# Side-chain replacements in a minibinder for a Microbulbifer peptidase C39-like protein

Our target was a peptidase C39-like domain-containing protein from Microbulbifer.

Target sequence: MLNLKTLPSQNGNSCAAHCTEIAVSGFDIRAPRPQSFVEDTLWRAIKWQNADLPPMPNGVDHPLVAANNSSPMRVRNYVNTQCPGRTGRILYDATQKDMCLQFAQPANRVDYNALFTNLIQPASNGGMPRNLLTDTYYNCAFMMFRGPSPGSAHEMGFHNILVAKDGSTVKYYNPNEDQPVWRADIGWRTLRHQNAGRHSYVWSGIAIEIT

Starting binder: MSSSSKNVRLFYEEERDEDGNEIIIFIFEIKNKKGEIYLFKMYFKYDSDTDSLKFLKFEYEQIR

Predicted structure:
């Protein structure tokens, strides 16, 4: 039985951090840590570092570092080392292998082979794995796309959405909403840009399973 | 967002190849400490059979 928590809307590119805290606190009545902890301490612990990734020319940060994107391996490590009683495991959707490799090809990474041994079952249409474990959270990574609009033309970003399998019920939490709430459906897409609130999500194939 | 947003812009472009396939291009515009600007581009082809993105190539160049 899960205890579905919420936090205020994310401030930074901290969606993975919000999803992580909601998940690890979501197994009992314990309140999540404050958003200030999530936006600072937690997010710092899970951001990509240049040492995780191939070197770039002329002192340029790797694109994932420059974008303040979060590392799946660091999320897993945070859960496993900082969250007593919780277990994090990286899952890959084999249908998205090419995309996964672009976001997981660090130059001297020992853990890379371990990542590929945790392949998940093929995702259903619309981006989510069909074989979710009950009473489990999945911190899921997406590419986010915004169509042209006043002040926002062809922008992209990285995003995380939390999935909860609570008994037989699947619910979704998007930390980027103005007032985030758990929803039964968020209109997911794997590639196509549609104006469902001027956002489209492309499933990256990477999730952190949290039990 | 932090000061790193000031030094990075993320956007995408769409095009079609000769066979009519959709190509999605992820673009990272990144400024280093010296004020030099690099474009990093990741090219993907949409595969409608698997509803997935297939990686084609990665390019970068200094643009200022």
């Amino acid at each position: 039985m899960l205890n579905l928590k919420t936090l205020p809307s994310q401030n930074g590119n901290s969606c993975a951090a919000h999803c992580t805290e909601i998940a690890v606190s979501g197994f009992d009545i314990r309140a999540p840590r404050p958003q200030s902890f999530v936006e600072d301490t937690l997010w710092r612990a899970i951001k990509w570092q240049n040492a995780d990734l191939p070197p770039m020319p002329n002192g340029v940060d790797h694109p994932l570092v420059a974008a303040n994107n979060s590392s799946p391996m660091r999320v897993r490590n945070y859960v496993n080392t900082q969250c007593p009683g919780r277990t994090g495991r990286i899952l890959y959707d084999a249908t998205q292998k090419d995309m996964c490799l672009q976001f997981a090809q660090p130059a001297n990474r020992v853990d890379y082979n371990a990542l590929f041994t945790n392949l998940i079952q093929p995702a259903s249409n619309g981006g989510m794995p069909r074989n979710l474990l009950t009473d489990t959270y999945y911190n899921c990574a997406f590419m986010m796309f915004r169509g042209p609009s006043p002040g926002s033309a062809h922008e992209m970003g990285f995003h995380n959405i939390l999935v909860a399998k609570d008994g037989s019920t699947v619910k979704y939490y998007n930390p980027n909403e103005d007032q985030p709430v758990w929803r039964a459906d968020i209109g997911w897409r794997t590639l196509r840009h549609q104006n469902a609130g001027r956002h489209s999500y492309v499933w990256s194939g990477i999730a952190i399973e949290i039990t | 967002m932090s000061s790193s947003s000031k030094n990075v812009r993320l956007f995408y472009e769409e095009e079609r190849d000769e066979d009519g396939n959709e190509i999605i291009i992820f673009i990272f515009e990144i400024k280093n400490k010296k004020g030099e600007i690099y474009l990093f581009k990741m090219y993907f082809k949409y595969d409608s059979d698997t509803d997935s993105l297939k990686f084609l190539k990665f390019e970068y160049e200094q643009i200022r």

Every structure and outcome here was computed, and none was backed by an experiment.

## 1. Ile30 to Phe

We began with Ile30 to Phe in the binder's second strand, and the calculation disfavored it. Isoleucine had rested against the target's Val60, Pro63 and Ala66. The variant could not be placed reliably, so we can only suspect that the ring suited this patch poorly. The starting design remained the baseline, the best design so far.

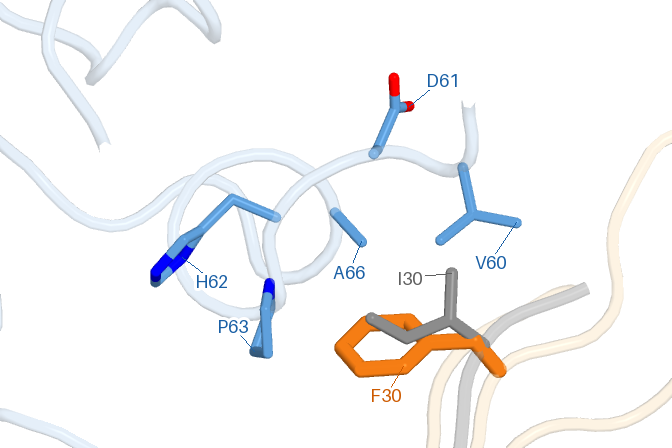
Ile30 to Phe near the target's Val60, Pro63 and Ala66, with the old side chain gray, the new one orange and target residues blue. Dashes in these pictures mark polar contacts in a single prediction; some don't hold up in repeat predictions, and the text doesn't count them.

## 2. Met1 to Asn

With Met1 to Asn, at the binder's N-terminus, predicted binding was essentially unchanged. Methionine had only grazed the target's Gly12 and Asn13, while asparagine hydrogen-bonded to its Asn13 and His159. Such bonds may gain little at a flexible end, where water competes for them. Methionine stayed.

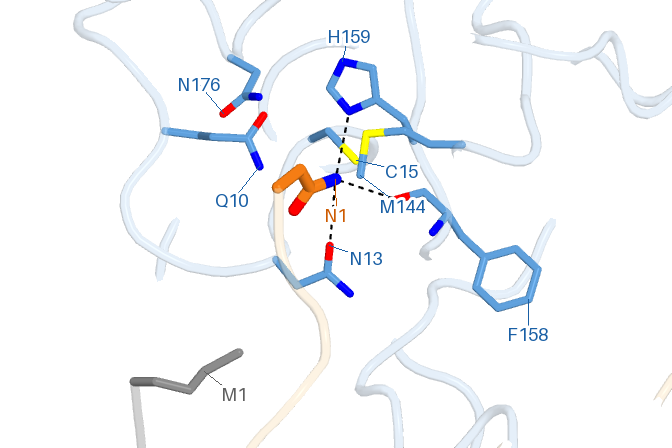
Met1 to Asn near the target's Asn13 and His159, with the old binder laid onto the new pose.

## 3. Tyr38 to Leu and Phe44 to Tyr

This step paired Tyr38 to Leu with Phe44 to Tyr, both in the third strand, and it underperformed in silico. Tyr38 had touched the target's Pro57 and Val60 and hydrogen-bonded to its Asn58, while Phe44 had met its Met99 and Gln102. Leucine has no hydroxyl to offer, and tyrosine brings one where phenylalanine had none. With two replacements and no dependable model, we could blame neither individually, and both were dropped.

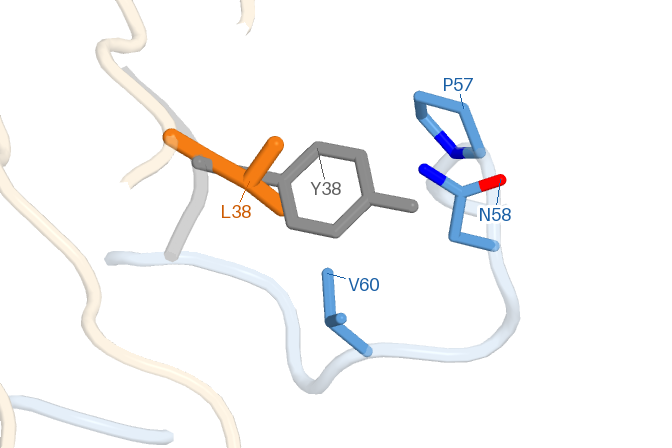
Tyr38 to Leu beside the target's Pro57, Asn58 and Val60.

## 4. Leu53 to Val

Leu53 to Val, in the fourth strand, scored level with the baseline. Leucine had touched the target's Met99 and Val202. Valine kept Val202, traded Met99 for Met143, and made a backbone hydrogen bond to the target's Gln96. Either aliphatic side chain seemed adequate for this hydrophobic patch, and leucine remained.

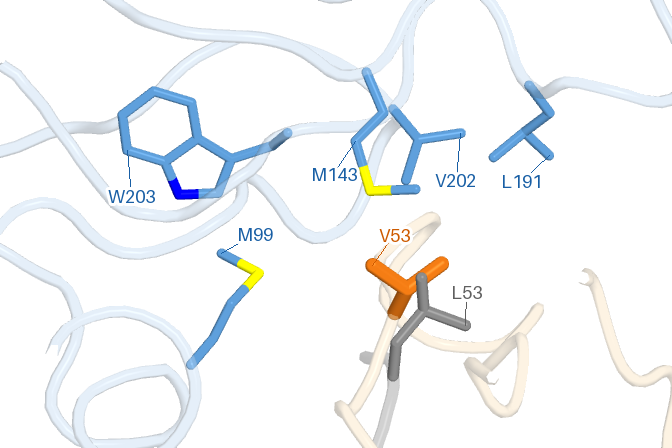
Leu53 to Val among the target's Met99, Met143 and Val202.

## 5. Phe11 to Met

In the first strand, Phe11 to Met made no appreciable difference to the calculation. Both residues merely brushed the target's His154, Glu155 and Met156, which suggests that this side chain contributed little. We kept phenylalanine.

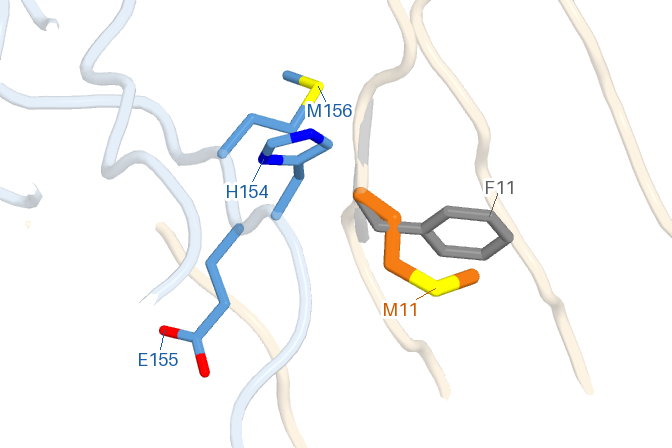
Phe11 to Met alongside the target's His154, Glu155 and Met156.

## 6. Tyr12 to Met and Phe40 to Tyr

Next came Tyr12 to Met together with Phe40 to Tyr, and the modelled interface probably deteriorated. Tyr12 had lain against the target's Phe145, His154 and Glu155, pairing backbones with His154. Phe40, in the third strand, had covered the target's Met56, Val60 and Pro63. Losing a ring or adding a hydroxyl to a nonpolar patch could each be costly, but the variant's placement was too uncertain to say. Neither replacement was retained.

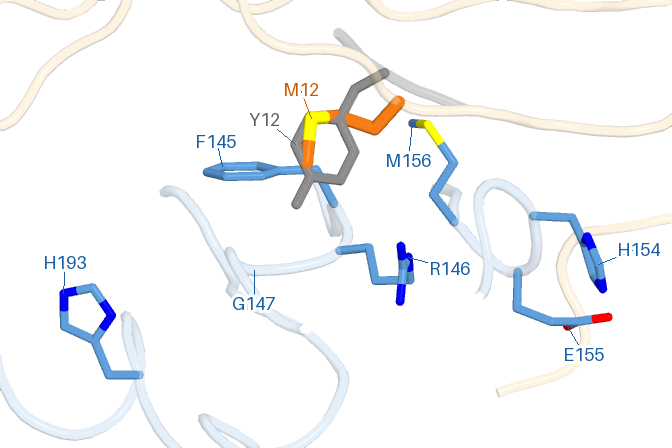
Tyr12 to Met near the target's Phe145, His154 and Glu155.

## 7. Glu22 to Leu

Glu22 to Leu, in the second strand, outperformed the baseline in silico and took its place. Neither residue held a persistent contact with the target, although the binder's Met1 now reached the target's Asn176. The contacts did not really explain this result.

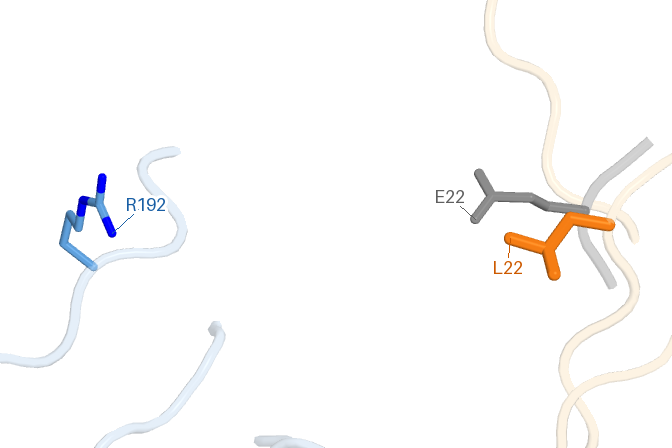
Glu22 to Leu, shown with the target's Arg192.

## 8. Ser2 to Phe and Leu10 to Gln

When Ser2 to Phe was combined with Leu10 to Gln, predicted binding improved. Serine, in the N-terminal loop, had touched and hydrogen-bonded to the target's Ala67 and Phe158. Phenylalanine settled instead among its Met144, Phe145, Arg146, Glu155, Met156 and His199.

In the first strand, leucine had touched the target's Ala67 and Met156. Glutamine gave up Ala67 but hydrogen-bonded to the backbone of Met156. A ring can bury a broad surface and an amide can satisfy a strand's backbone, so either might have helped. Both entered the baseline.

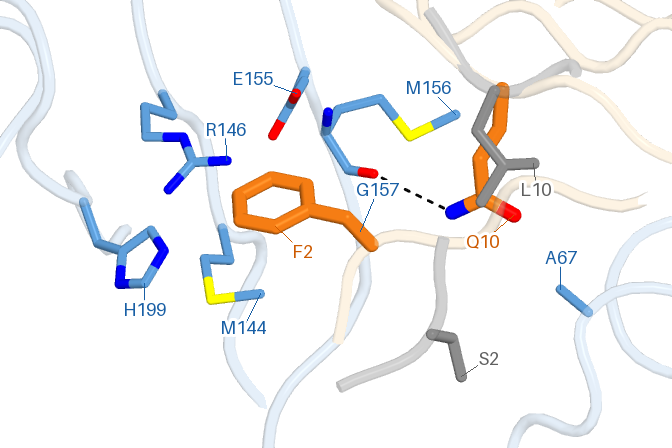
Ser2 to Phe and Leu10 to Gln near the target's Ala67, Met144, Arg146, Met156 and His199, with the old binder laid onto the new pose.

## 9. Ile30 to Leu

Ile30 to Leu scored below the baseline. Leucine still met the target's Val60 and Pro63 but missed its Ala66, and the binder's N-terminus also lost contacts. Since the two residues are isomers, shape probably mattered here, with isoleucine's branch near the backbone fitting better. Isoleucine stayed.

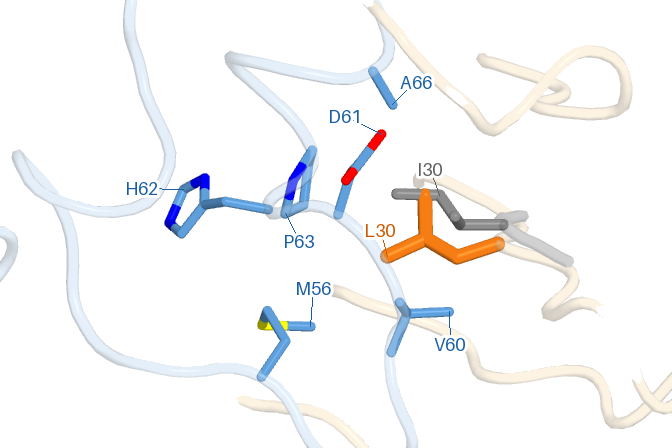
Ile30 to Leu against the target's Val60, Pro63 and Ala66.

## 10. Met42 to Phe

The calculation favored Met42 to Phe, in the third strand. Methionine had been touching the target's Phe103 and Phe158. The ring kept Phe103 and exchanged Phe158 for Pro63 and Gln102, while the binder's Phe44 also reached Phe103. A rigid aromatic group plausibly filled the space between these helical parts of the target more fully. This became the baseline.

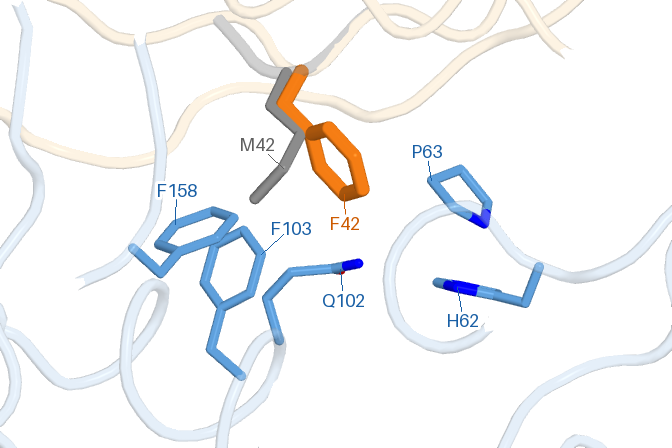
Met42 to Phe among the target's Pro63, Gln102, Phe103 and Phe158.

## 11. Gln10 to Met

With the binder's Gln10 to Met, predicted binding was sharply reduced. Methionine touched the target's Ala67, Met156 and Phe158, and even paired backbones with Met156. But it could not reproduce glutamine's side-chain hydrogen bond to that residue's backbone. The polar bond was apparently worth more than the added hydrophobic contact, and glutamine was kept.

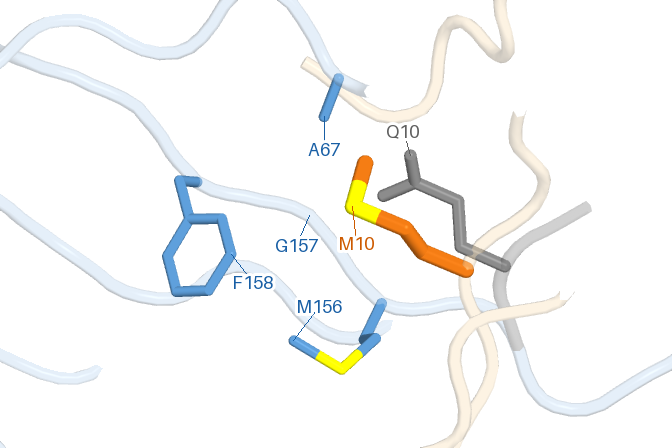
Gln10 to Met near the target's Ala67, Met156 and Phe158.

## 12. Tyr12 to Asp

Tyr12 to Asp scored far below the baseline. Tyrosine had spanned the target's Phe145, His154, Glu155 and Met156, whereas aspartate touched only His154 and lost the backbone pairing with it. The hydrogen bond from the binder's Gln10 disappeared too. A short carboxylate probably left this surface uncovered, and may have been repelled by the target's Glu155. We retained tyrosine.

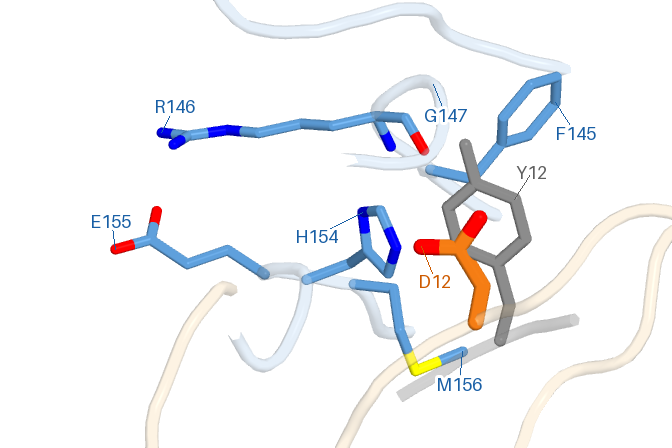
Tyr12 to Asp beside the target's Phe145, His154, Glu155 and Met156.

## 13. Tyr60 to Arg

After Tyr60 to Arg, in the fourth strand, the modelled interface deteriorated greatly. Tyrosine had lain over the target's Met56 and Pro57, and arginine held only Pro57. The binder's Phe58 also lost the target's Pro63. A flexible, charged chain was likely a poor substitute for a ring on this nonpolar loop, and the baseline stood.

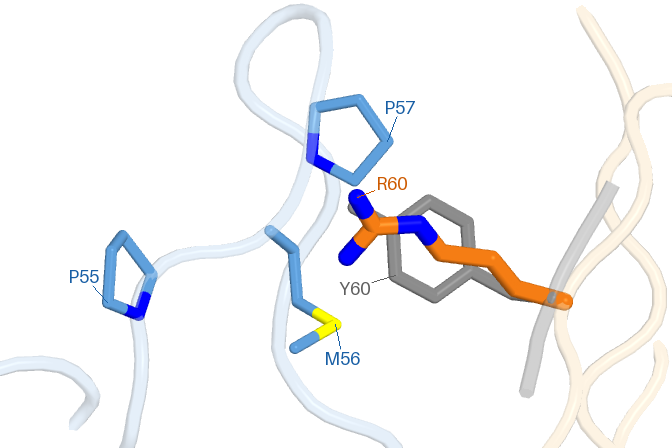
Tyr60 to Arg near the target's Met56 and Pro57.

## 14. Leu53 to Arg

Leu53 to Arg underperformed in silico. By now leucine touched the target's Met143, Phe145 and Val202, with a backbone hydrogen bond to its Gln96. Arginine kept only Val202 of these, while picking up Met99. Since valine had been tolerated earlier, the likely trouble was a long, charged side chain in a hydrophobic site. Leucine stayed.

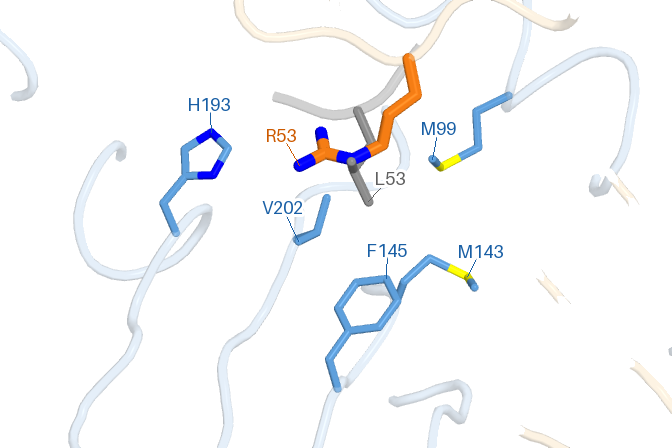
Leu53 to Arg among the target's Met99, Met143, Phe145 and Val202.

## 15. Phe26 to Leu

Phe26 to Leu, in the second strand, scored above the baseline and was carried forward. Leucine kept the ring's contacts with the target's Met156 and Phe158 but gave up Met143 and Phe145. Meanwhile the binder's Ser3 reached the target's Ala67, and its Tyr12 exchanged backbone pairing with the target's His154 for a hydrogen bond to the Pro150 backbone. The smaller residue may have let its neighbors settle more comfortably.

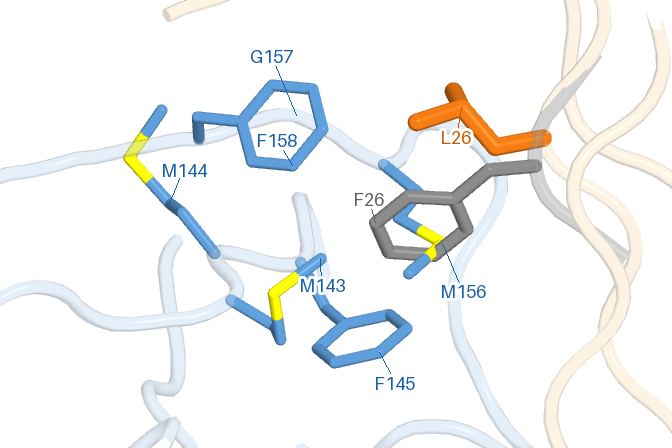
Phe26 to Leu near the target's Met143, Phe145, Met156 and Phe158.

## 16. Gln10 to Met

On this baseline, the binder's Gln10 to Met was strongly disfavored by the calculation. Methionine again touched the target's Ala67, Met156 and Phe158 at the expense of the side-chain hydrogen bond to the Met156 backbone, and this time the binder shifted position. The same result in two backgrounds strengthened the case for the amide, which we kept.

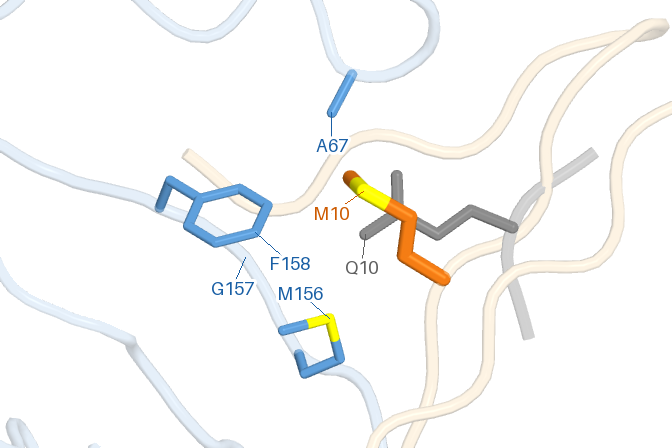
Gln10 to Met beside the target's Ala67, Met156 and Phe158.

## 17. Ile30 to Trp

Predicted binding fell steeply with Ile30 to Trp. The indole met the target's Val60 and Ala66 but lost Pro63, and the binder's Asn32 lost its hydrogen bond to the target's Asn58 backbone. Taken with phenylalanine and leucine, this suggested a site sensitive to both bulk and branching. Isoleucine remained.

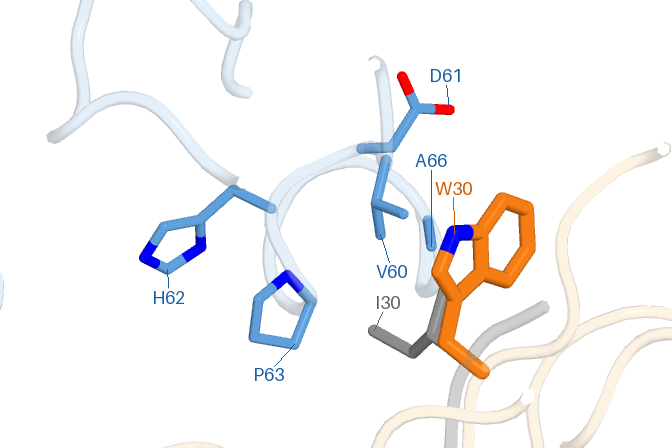
Ile30 to Trp against the target's Val60, Pro63 and Ala66.

## 18. Phe28 to Ile

The modelled interface deteriorated with Phe28 to Ile, in the second strand. The ring had bridged the target's Pro63 and Ala67, but isoleucine reached only Pro63. The binder's Asn32 also let go of the target's Asn58 and Val60. Isoleucine was probably too short here, and it was not adopted.

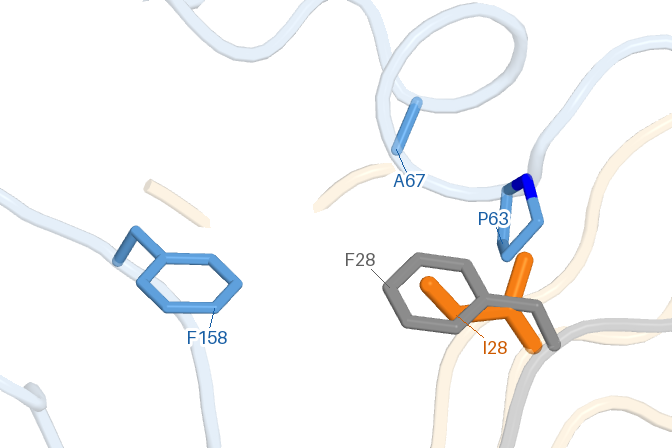
Phe28 to Ile near the target's Pro63 and Ala67.

## What this target wants from a binder

The best design came from step 15 and carried Ser2 to Phe, Leu10 to Gln, Glu22 to Leu, Phe26 to Leu and Met42 to Phe. It scored far above the start, with a confidently predicted interface.

Final binder: MFSSSKNVRQFYEEERDEDGNLIIILIFEIKNKKGEIYLFKFYFKYDSDTDSLKFLKFEYEQIR

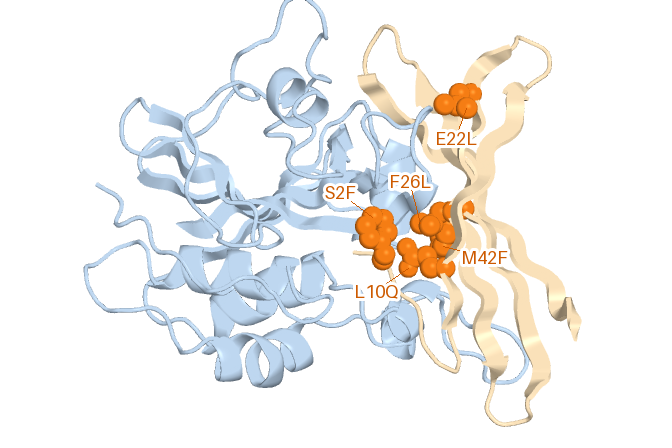
The final complex, with the target pale blue, the binder pale orange and side chains that differ from the start as orange spheres.

The predictions favored a largely hydrophobic sheet with well-placed polar groups. Facing the target's strands, they favored an amide at binder position 10 for the Met156 backbone, tyrosine at 12 over Phe145 and His154, and leucine at 26 against Met156 and Phe158. Phe2 also covered this region, though it was never tested alone, and the advantage of Leu22 remained unexplained.

Along the target's stretch from Met56 to Ala67, the predictions favored isoleucine at binder position 30 and aromatic rings at 28 and 60. The binder's Tyr38 and Phe40 lay here too, but were only changed in pairs. Toward the target's Met99, Phe103 and Val202, the preference was for phenylalanine at binder position 42 and an uncharged aliphatic residue at 53, with the binder's Phe44 and Phe55 also in contact.

The calculations argued against charged replacements at binder positions 12, 53 and 60, methionine at 10, isoleucine at 28, and leucine or large rings at 30. Throughout, a side chain's fit appeared to matter more than how many neighbors it touched.